A nanobody against the RNase YbeY

How does a binder cover a surface where hydrophobic side chains lie among arginines, a lysine and carboxylates, all costly to strip of water? That is the problem at this site on the rRNA maturation RNase YbeY from Candidatus Chisholmbacteria. Every structure and binding effect here is computed rather than measured.

The target sequence is: MVKIVIRAEARFPVNRDRVRGAVGKVVDEYGVKEAVVNVIVVGKRQMAKLNRQWLGREGATDVLSFPLEDVESRESSQAGFVYPPDLPLMLGDVVVCWPEAIKQAAERNVLVDDEVAMLVEHGLRHLLGEHHD

The starting nanobody is: EVQLQASGGGLVQPGGSLRLSCAASGIDVSNAIMSWYRQAPGKQREVVATILQGRGTIYQDSVEGRFTISRDMAKNTVYLQMNSLKPEDTAVYFCNADGYEGDHEEYWGQGTQVTVSS

Co-folded model of the target and the binder:
């Protein structure tokens, strides 16, 4: 089972079912059966802080991904130690900037819920691609 | 109203360990981006570790594998476990809470001195 943790301030009316659907789609594409995925919806200031402090970029961006652990490192650790097959994979955090999602939805003439879903899919593919490709 | 009380600094020999604590009041540590920063003499303040509202943690390259950020929600406290300390870790360490509701306020604790010297 994939567990999806969504954290958003009350002022961001995130469609949680749409986000869960987006996560489910991507984890199914990658064949992930057990995982914990965190989706964090933030404002422009918090995103700009994360972007500047951890990526050296100025301003807010639409989505960032922060892996919880290195799958390659985990596979190396597994060389001498076997994890139970039913333990969930802790993928990390997908951080979405709500104001940037609104701006991009308007620019692309799509619903905000669909834009947020696309950003979540993109961020999660980055997490999974870094660990599987 | 928001208060962050950082503690746990001290003098330690290279290779030693310290655990910093940041006790928060007026803010819920599980609903904020919590970070540890440090400022060495003559240097700019730099972020060392961040724990996101979820479970995500991010570390400065120079401390990854040696430092661990965590939180205890029952005590509303964030920790920085510092192992294998080196002289270049010498700095004043600051707790930071990047607020959550309303107008997104950032809060700073008082610094706690960490000195790594033989």
């Amino acid at each position: 089972m994939v567990k999806i943790v969504i954290r958003a301030e009350a002022r961001f009316p995130v469609n949680r079912d749409r986000v869960r659907g987006a996560v489910g789609k991507v984890v199914d594409e990658y064949g992930v059966k057990e995982a914990v995925v965190n989706v964090i919806v933030v404002g422009k200031r918090q995103m700009a802080k994360l972007n500047r402090q951890w990526l050296g970029r100025e301003g807010a961006t639409d989505v960032l991904s922060f892996p919880l652990e290195d799958v390659e490192s985990r596979e190396s650790s597994q060389a001498g130690f076997v994890y139970p097959p039913d333990l969930p994979l802790m993928l990390g955090d997908v951080v979405v900037c709500w104001p940037e999602a609104i701006k991009q939805a308007a620019e692309r003439n799509v619903l905000v819920d669909d834009e947020v879903a696309m950003l979540v899919e993109h961020g999660l593919r980055h997490l999974l691609g870094e660990h599987h490709d | 109203e928001v208060q962050l009380q950082a503690s746990g600094g001290g003098l330690v020999q290279p290779g030693g360990s310290l655990r910093l604590s940041c006790a928060a009041s007026g803010i819920d540590v599980s609903n904020a981006i919590m970070s540890w920063y440090r400022q060495a003499p003559g240097k700019q303040r730099e972020v060392v570790a961040t724990i996101l509202q979820g479970r995500g943690t991010i570390y400065q390259d120079s401390v990854e594998g040696r430092f661990t950020i965590s939180r205890d929600m029952a005590k509303n406290t964030v920790y920085l476990q510092m192992n294998s300390l080196k002289p270049e870790d010498t700095a004043v360490y600051f707790c930071n809470a990047d607020g959550y509701e309303g107008d997104h306020e950032e809060y700073w604790g008082q610094g706690t001195q960490v000195t790594v010297s033989s």

Numbering runs sequentially along each chain, without an antibody scheme. Each variant is compared with the baseline, the best design so far.

We begin with L52T + Y100N. In CDR2, L52 lies against target I40, L50, F66 and D93, while Y100 in CDR3 grazes target E9. Predicted affinity hardly moves. T52 keeps F66 and hydrogen-bonds to D93, perhaps offsetting lost packing, and N100 has no lasting partner.

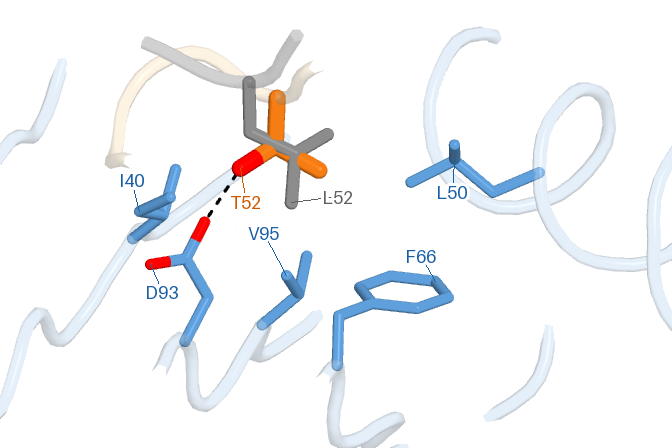
L52T, with the old side chain gray, the new one orange, and target I40, L50, F66 and D93 blue. These views use one predicted model apiece and draw its polar contacts as dashes; the text counts only contacts that most of the models share.

D98L replaces a CDR3 aspartate that forms salt bridges with target R45 and K49 and hydrogen-bonds to Q46. The calculation disfavors it. No reliable pose emerges, plausibly because leucine cannot satisfy these polar groups.

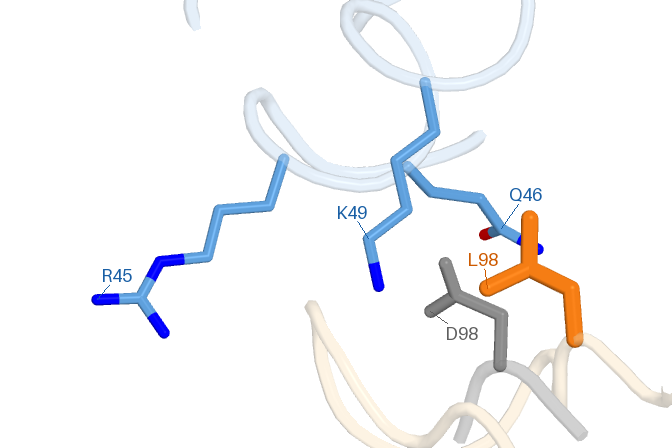
D98L beside target R45, Q46 and K49.

L52I + E106Q alters the leucine near target I40 and F66, along with a CDR3 glutamate paired with target K49. Predicted affinity falls, and the binding mode becomes uncertain. Either the beta branch or the lost charge could be responsible.

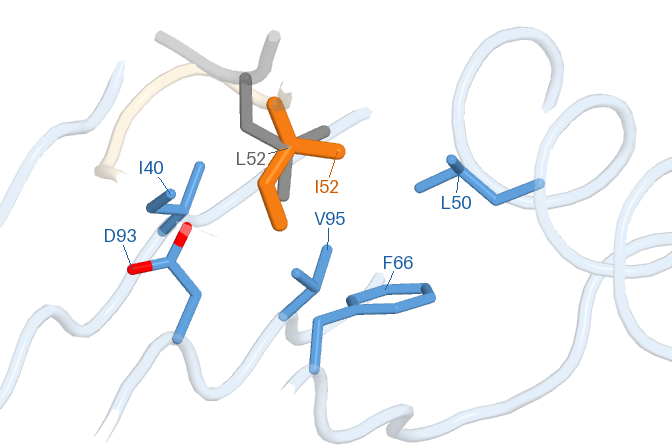
L52I among target I40, L50, F66 and D93.

I58K + D98Q changes a CDR2 isoleucine resting on target W54 and F66, and the aspartate between target R45 and K49. The predicted effect is about neutral. In a shifted pose, K58 still meets both rings, while Q98 leans on K49 without salt bridges. A polar substitute at 98 seems tolerable in this combination.

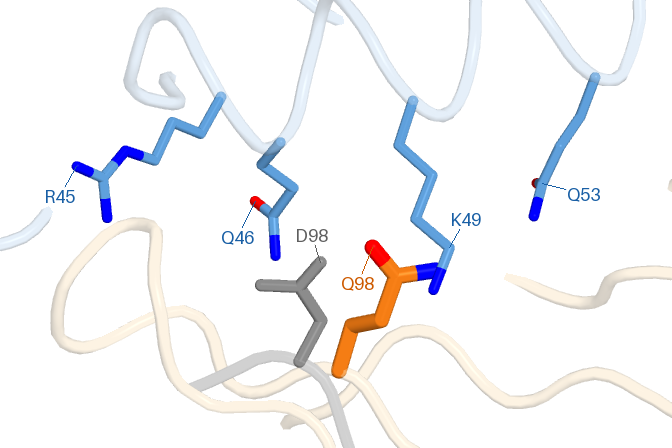
D98Q with target R45, Q46, K49 and Q53.

Y59L + D103W involves CDR2 and CDR3 residues that only brush target W54 and R45, respectively. By the score, it is level with the baseline. L59 reaches target E69, but W103 finds no stable contact, so its large ring probably goes unused.

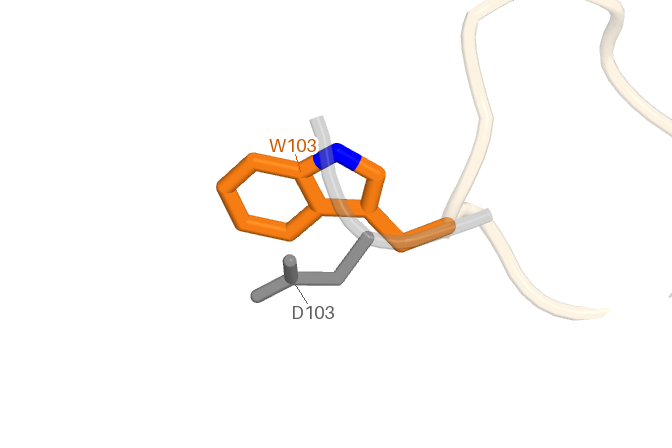
D103W, with no target residue near enough to draw.

Now consider I33L + R55G. I33 in CDR1 touches target Q46 and L50, and R55 in CDR2 rests on target M90. The calculation favors this variant, and it becomes the baseline. L33 lies against target K49 and L50, G55 has no steady partner, and binder Q53 gains a hydrogen bond to target Q46. Leucine may fit the helix better, or glycine may relax the loop; we cannot separate the two.

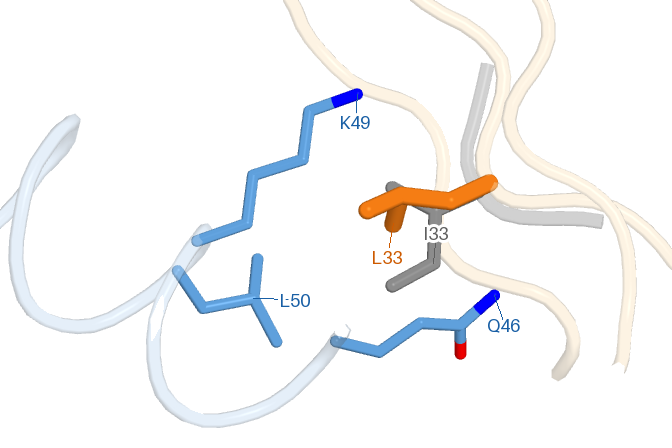
I33L beside target Q46, K49 and L50.

L33F + T50Y enlarges that leucine on the helix and a CDR2 threonine that touches and hydrogen-bonds to target W54. Predicted affinity falls steeply. There is no dependable pose, and the likely inference is that one or both rings lack room.

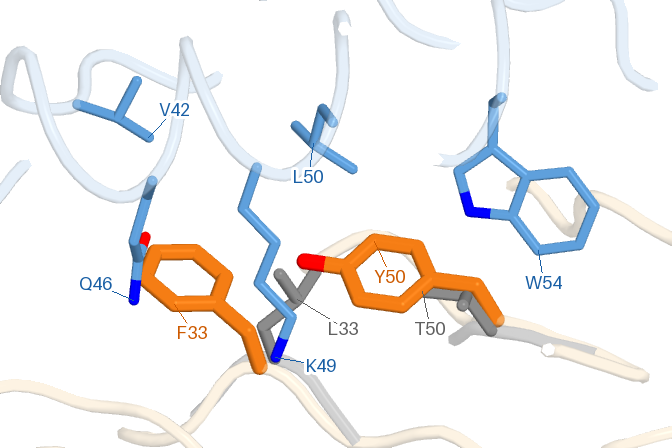
L33F + T50Y laid onto the earlier pose, with target Q46, K49, L50 and W54.

Q53F + G54S changes neighbors in CDR2. Binder Q53 hydrogen-bonds to target Q46, and G54 skims target R7, N38 and I40. The pair is computed to be unfavorable. The pose moves, leaving F53 without a settled contact, and S54 hydrogen-bonds to target D93 while the binder's G56 backbone lets go of it. The new bond apparently does not repay the losses.

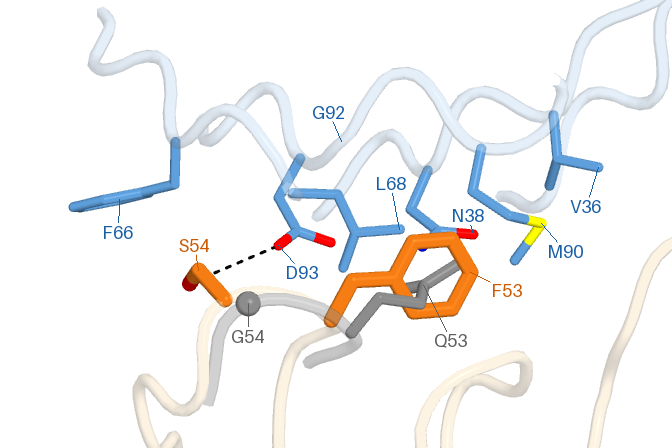
Q53F + G54S, with the old binder laid onto the new pose, near target N38, F66 and D93.

In T50F + G99E, the threonine on target W54 changes together with a CDR3 glycine whose backbone bonds to target Q46. The predicted effect is negative, and the complex is poorly defined. Bulk at 50 is again a suspect, though the loop may also need glycine's flexibility.

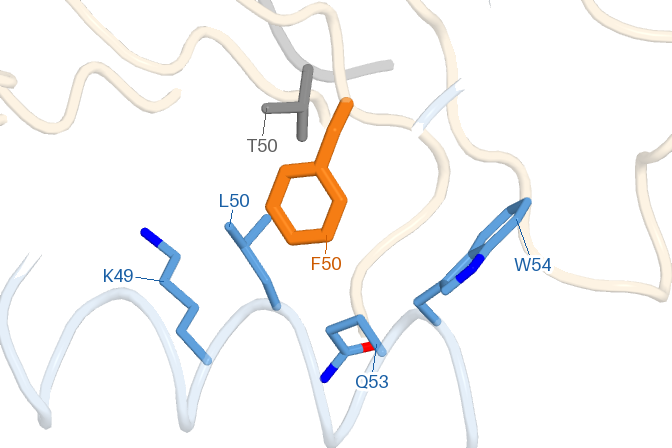
T50F near target K49, L50, Q53 and W54.

I58K alone replaces the isoleucine on target W54 and F66. Predicted affinity is essentially unchanged, so the baseline stands. Lysine retains both contacts, presumably because its methylene chain can do isoleucine's job.

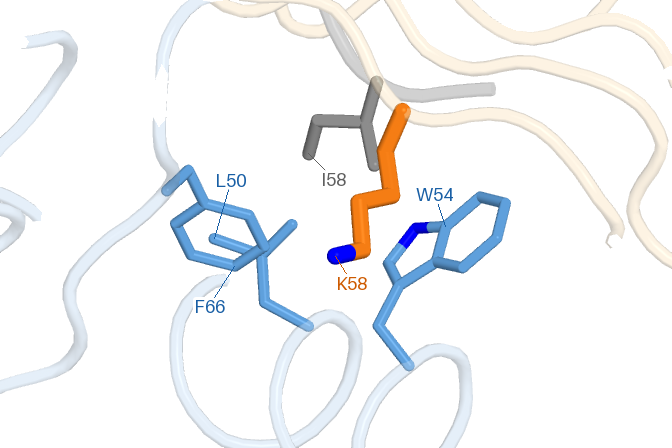
I58K with target L50, W54 and F66.

E101S removes a CDR3 carboxylate that pairs with target R11 but also sits near the like charge of target E9. This variant is inferior by the score. Serine scarcely reaches either residue, and binder N31 loses a hydrogen bond to target R7. The attraction to R11 seems to outweigh the repulsion.

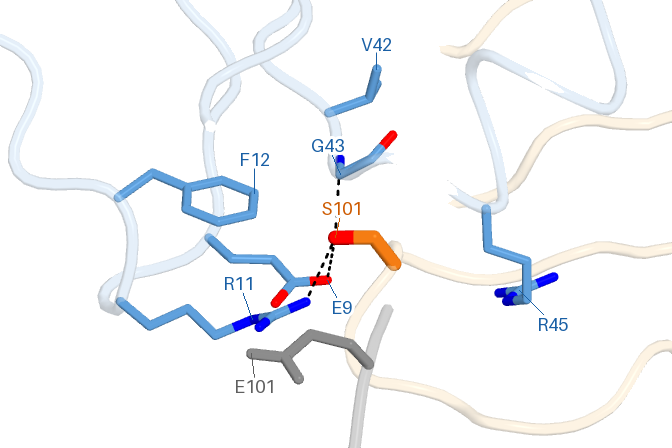
E101S near target E9, R11 and R45.

Y59P + D98S replaces the tyrosine at the edge of target W54 and the aspartate bridging target R45 and K49. The calculation strongly disfavors it and yields no trustworthy pose. Proline may distort the backbone, and serine may be too short for the basic pair.

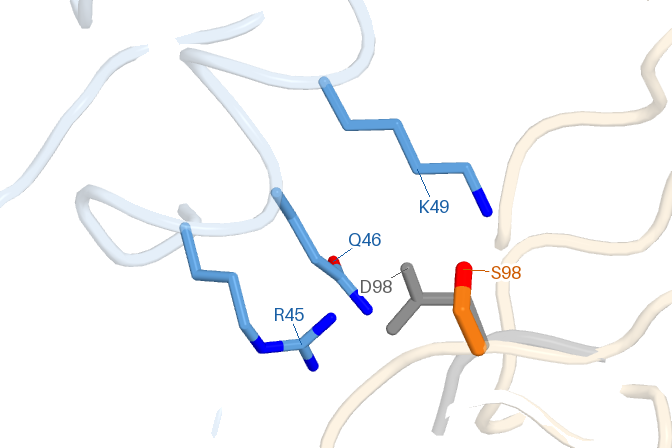
D98S laid onto the earlier pose, with target R45, Q46 and K49.

I58L + H104Y changes the residue on target W54 and F66 and a CDR3 histidine just within reach of target R45. The calculation shows no real preference. L58 covers the same rings and Y104 stays peripheral, which fits a largely unaltered interface.

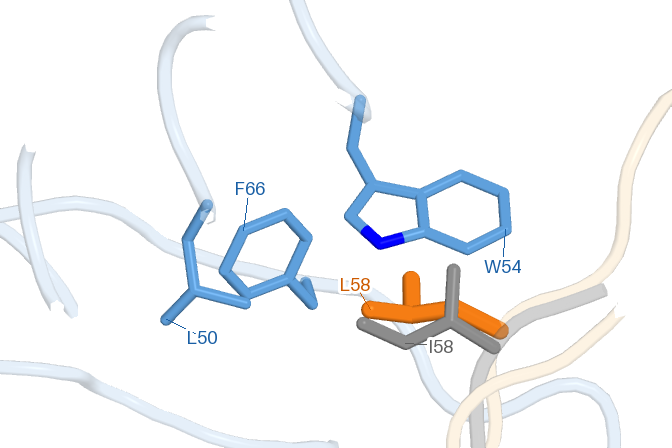
I58L beside target L50, W54 and F66.

Next is L52T + G56R, both in CDR2. L52 contacts target I40, L50 and D93, and the G56 backbone hydrogen-bonds to D93. The predicted effect is sharply negative, with no clear binding mode. Since L52T is tolerated in an earlier combination, suspicion falls on arginine's bulk, although G56R is not tested alone.

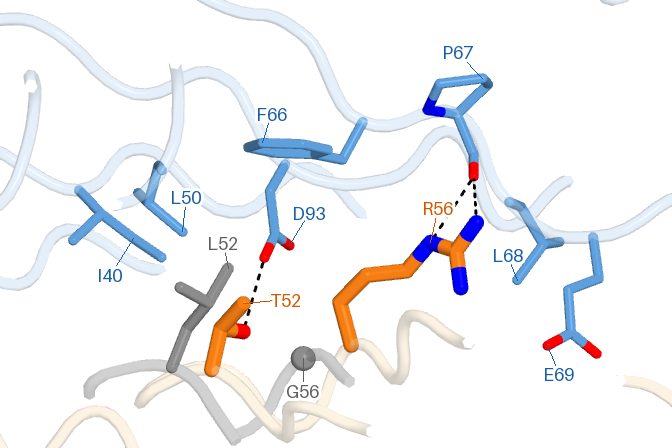
L52T + G56R among target I40, L50, F66, L68 and D93.

Q53D puts a carboxylate in place of the binder amide that hydrogen-bonds to target Q46. It is computed to be highly unfavorable. No convincing pose is available, but aspartate is shorter and its side chain cannot donate a hydrogen bond, so it may leave a charge poorly satisfied.

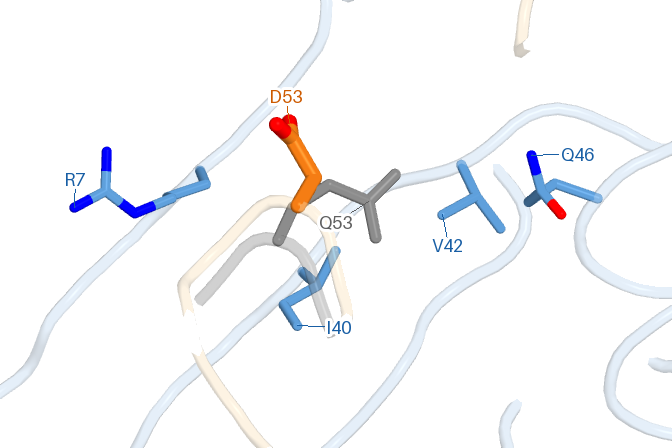
Binder Q53D with target R7, I40, V42 and Q46.

G56A + I58K changes the glycine bonded to target D93 and the isoleucine on target W54 and F66. Predicted affinity rises greatly, and both mutations enter the baseline. A56 nestles against F66 and D93, K58 keeps the aromatic contacts, and binder L33 adds target Q46. Because I58K alone is neutral on the same baseline, the gain probably comes from alanine's methyl filling a small gap, possibly with help from lysine.

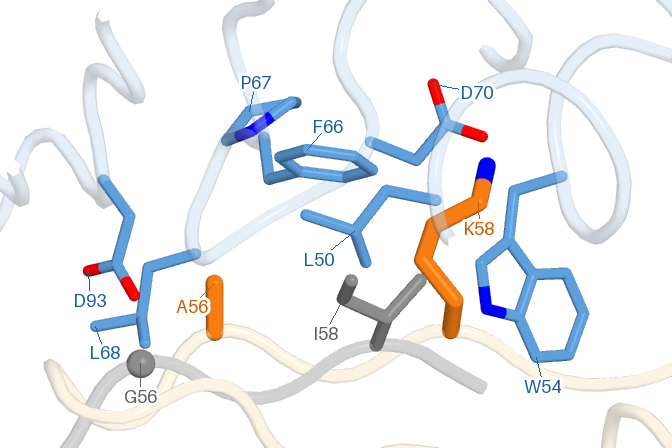
G56A + I58K with target W54, F66, L68 and D93.

Y100M replaces the CDR3 tyrosine that only grazes target E9. The variant is superior by the score and is carried forward. M100 lies along target R7, A8, E9 and V42, and its backbone hydrogen-bonds to that of target A10. Hydrogen bonds from binder N31 to target R7 and from the binder's D98 backbone to target Q46 disappear. Flexible methionine seems to settle where a rigid ring cannot.

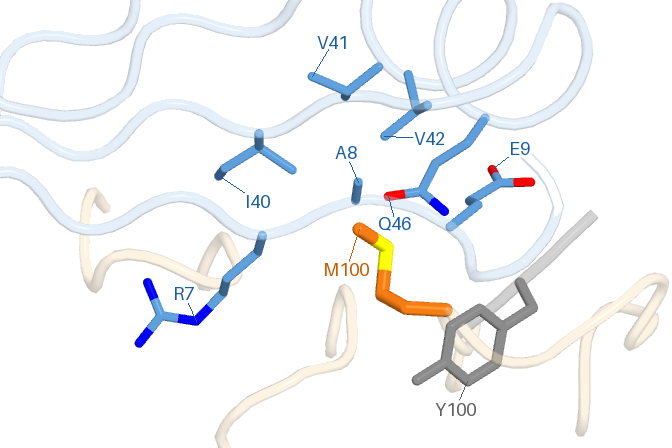
Y100M beside target R7, A8, E9 and V42.

The best design overall is therefore I33L + R55G + G56A + I58K + Y100M, with a confidently modelled interface and predicted affinity far above the start.

Its sequence is: EVQLQASGGGLVQPGGSLRLSCAASGIDVSNALMSWYRQAPGKQREVVATILQGGATKYQDSVEGRFTISRDMAKNTVYLQMNSLKPEDTAVYFCNADGMEGDHEEYWGQGTQVTVSS

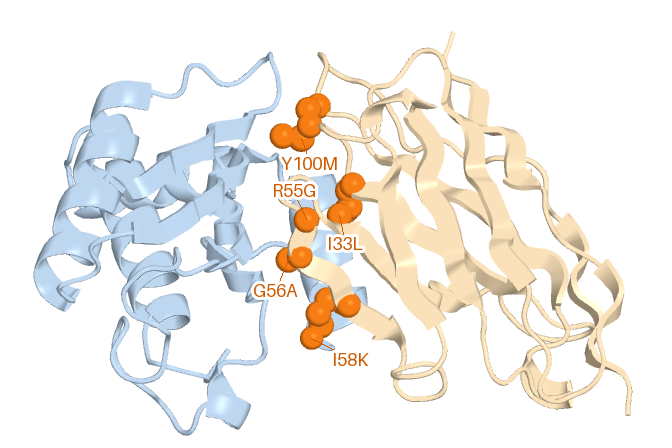
The final complex, with the target pale blue, the binder pale orange and the mutated side chains as orange spheres.

So what does this target want? The predictions favor modestly sized side chains over target L50, W54 and F66: leucine at binder 33, threonine at 50 with its bond to W54, leucine at 52, and especially alanine at 56. Position 58 accepts isoleucine, leucine or lysine, all offering aliphatic surface. Binder framework residues Y37 and V47 meet the helix at target Q53 and W54, and a flexible hydrophobic residue at 100 extends the interface toward target A8 and V42.

Around that packing, the predictions favor glutamine at binder 53 and carboxylates facing the target's basic residues: D98 for R45 and K49, and E106 for K49. Glutamate is also preferred to serine at 101, although binder D103 is the partner of target R11 in the final model. They argue against leucine at 98 and aspartate at 53. Less certainly, because these mutations come in pairs, they also discourage aromatic rings at 33, 50 and 53, arginine at 56 and proline at 59.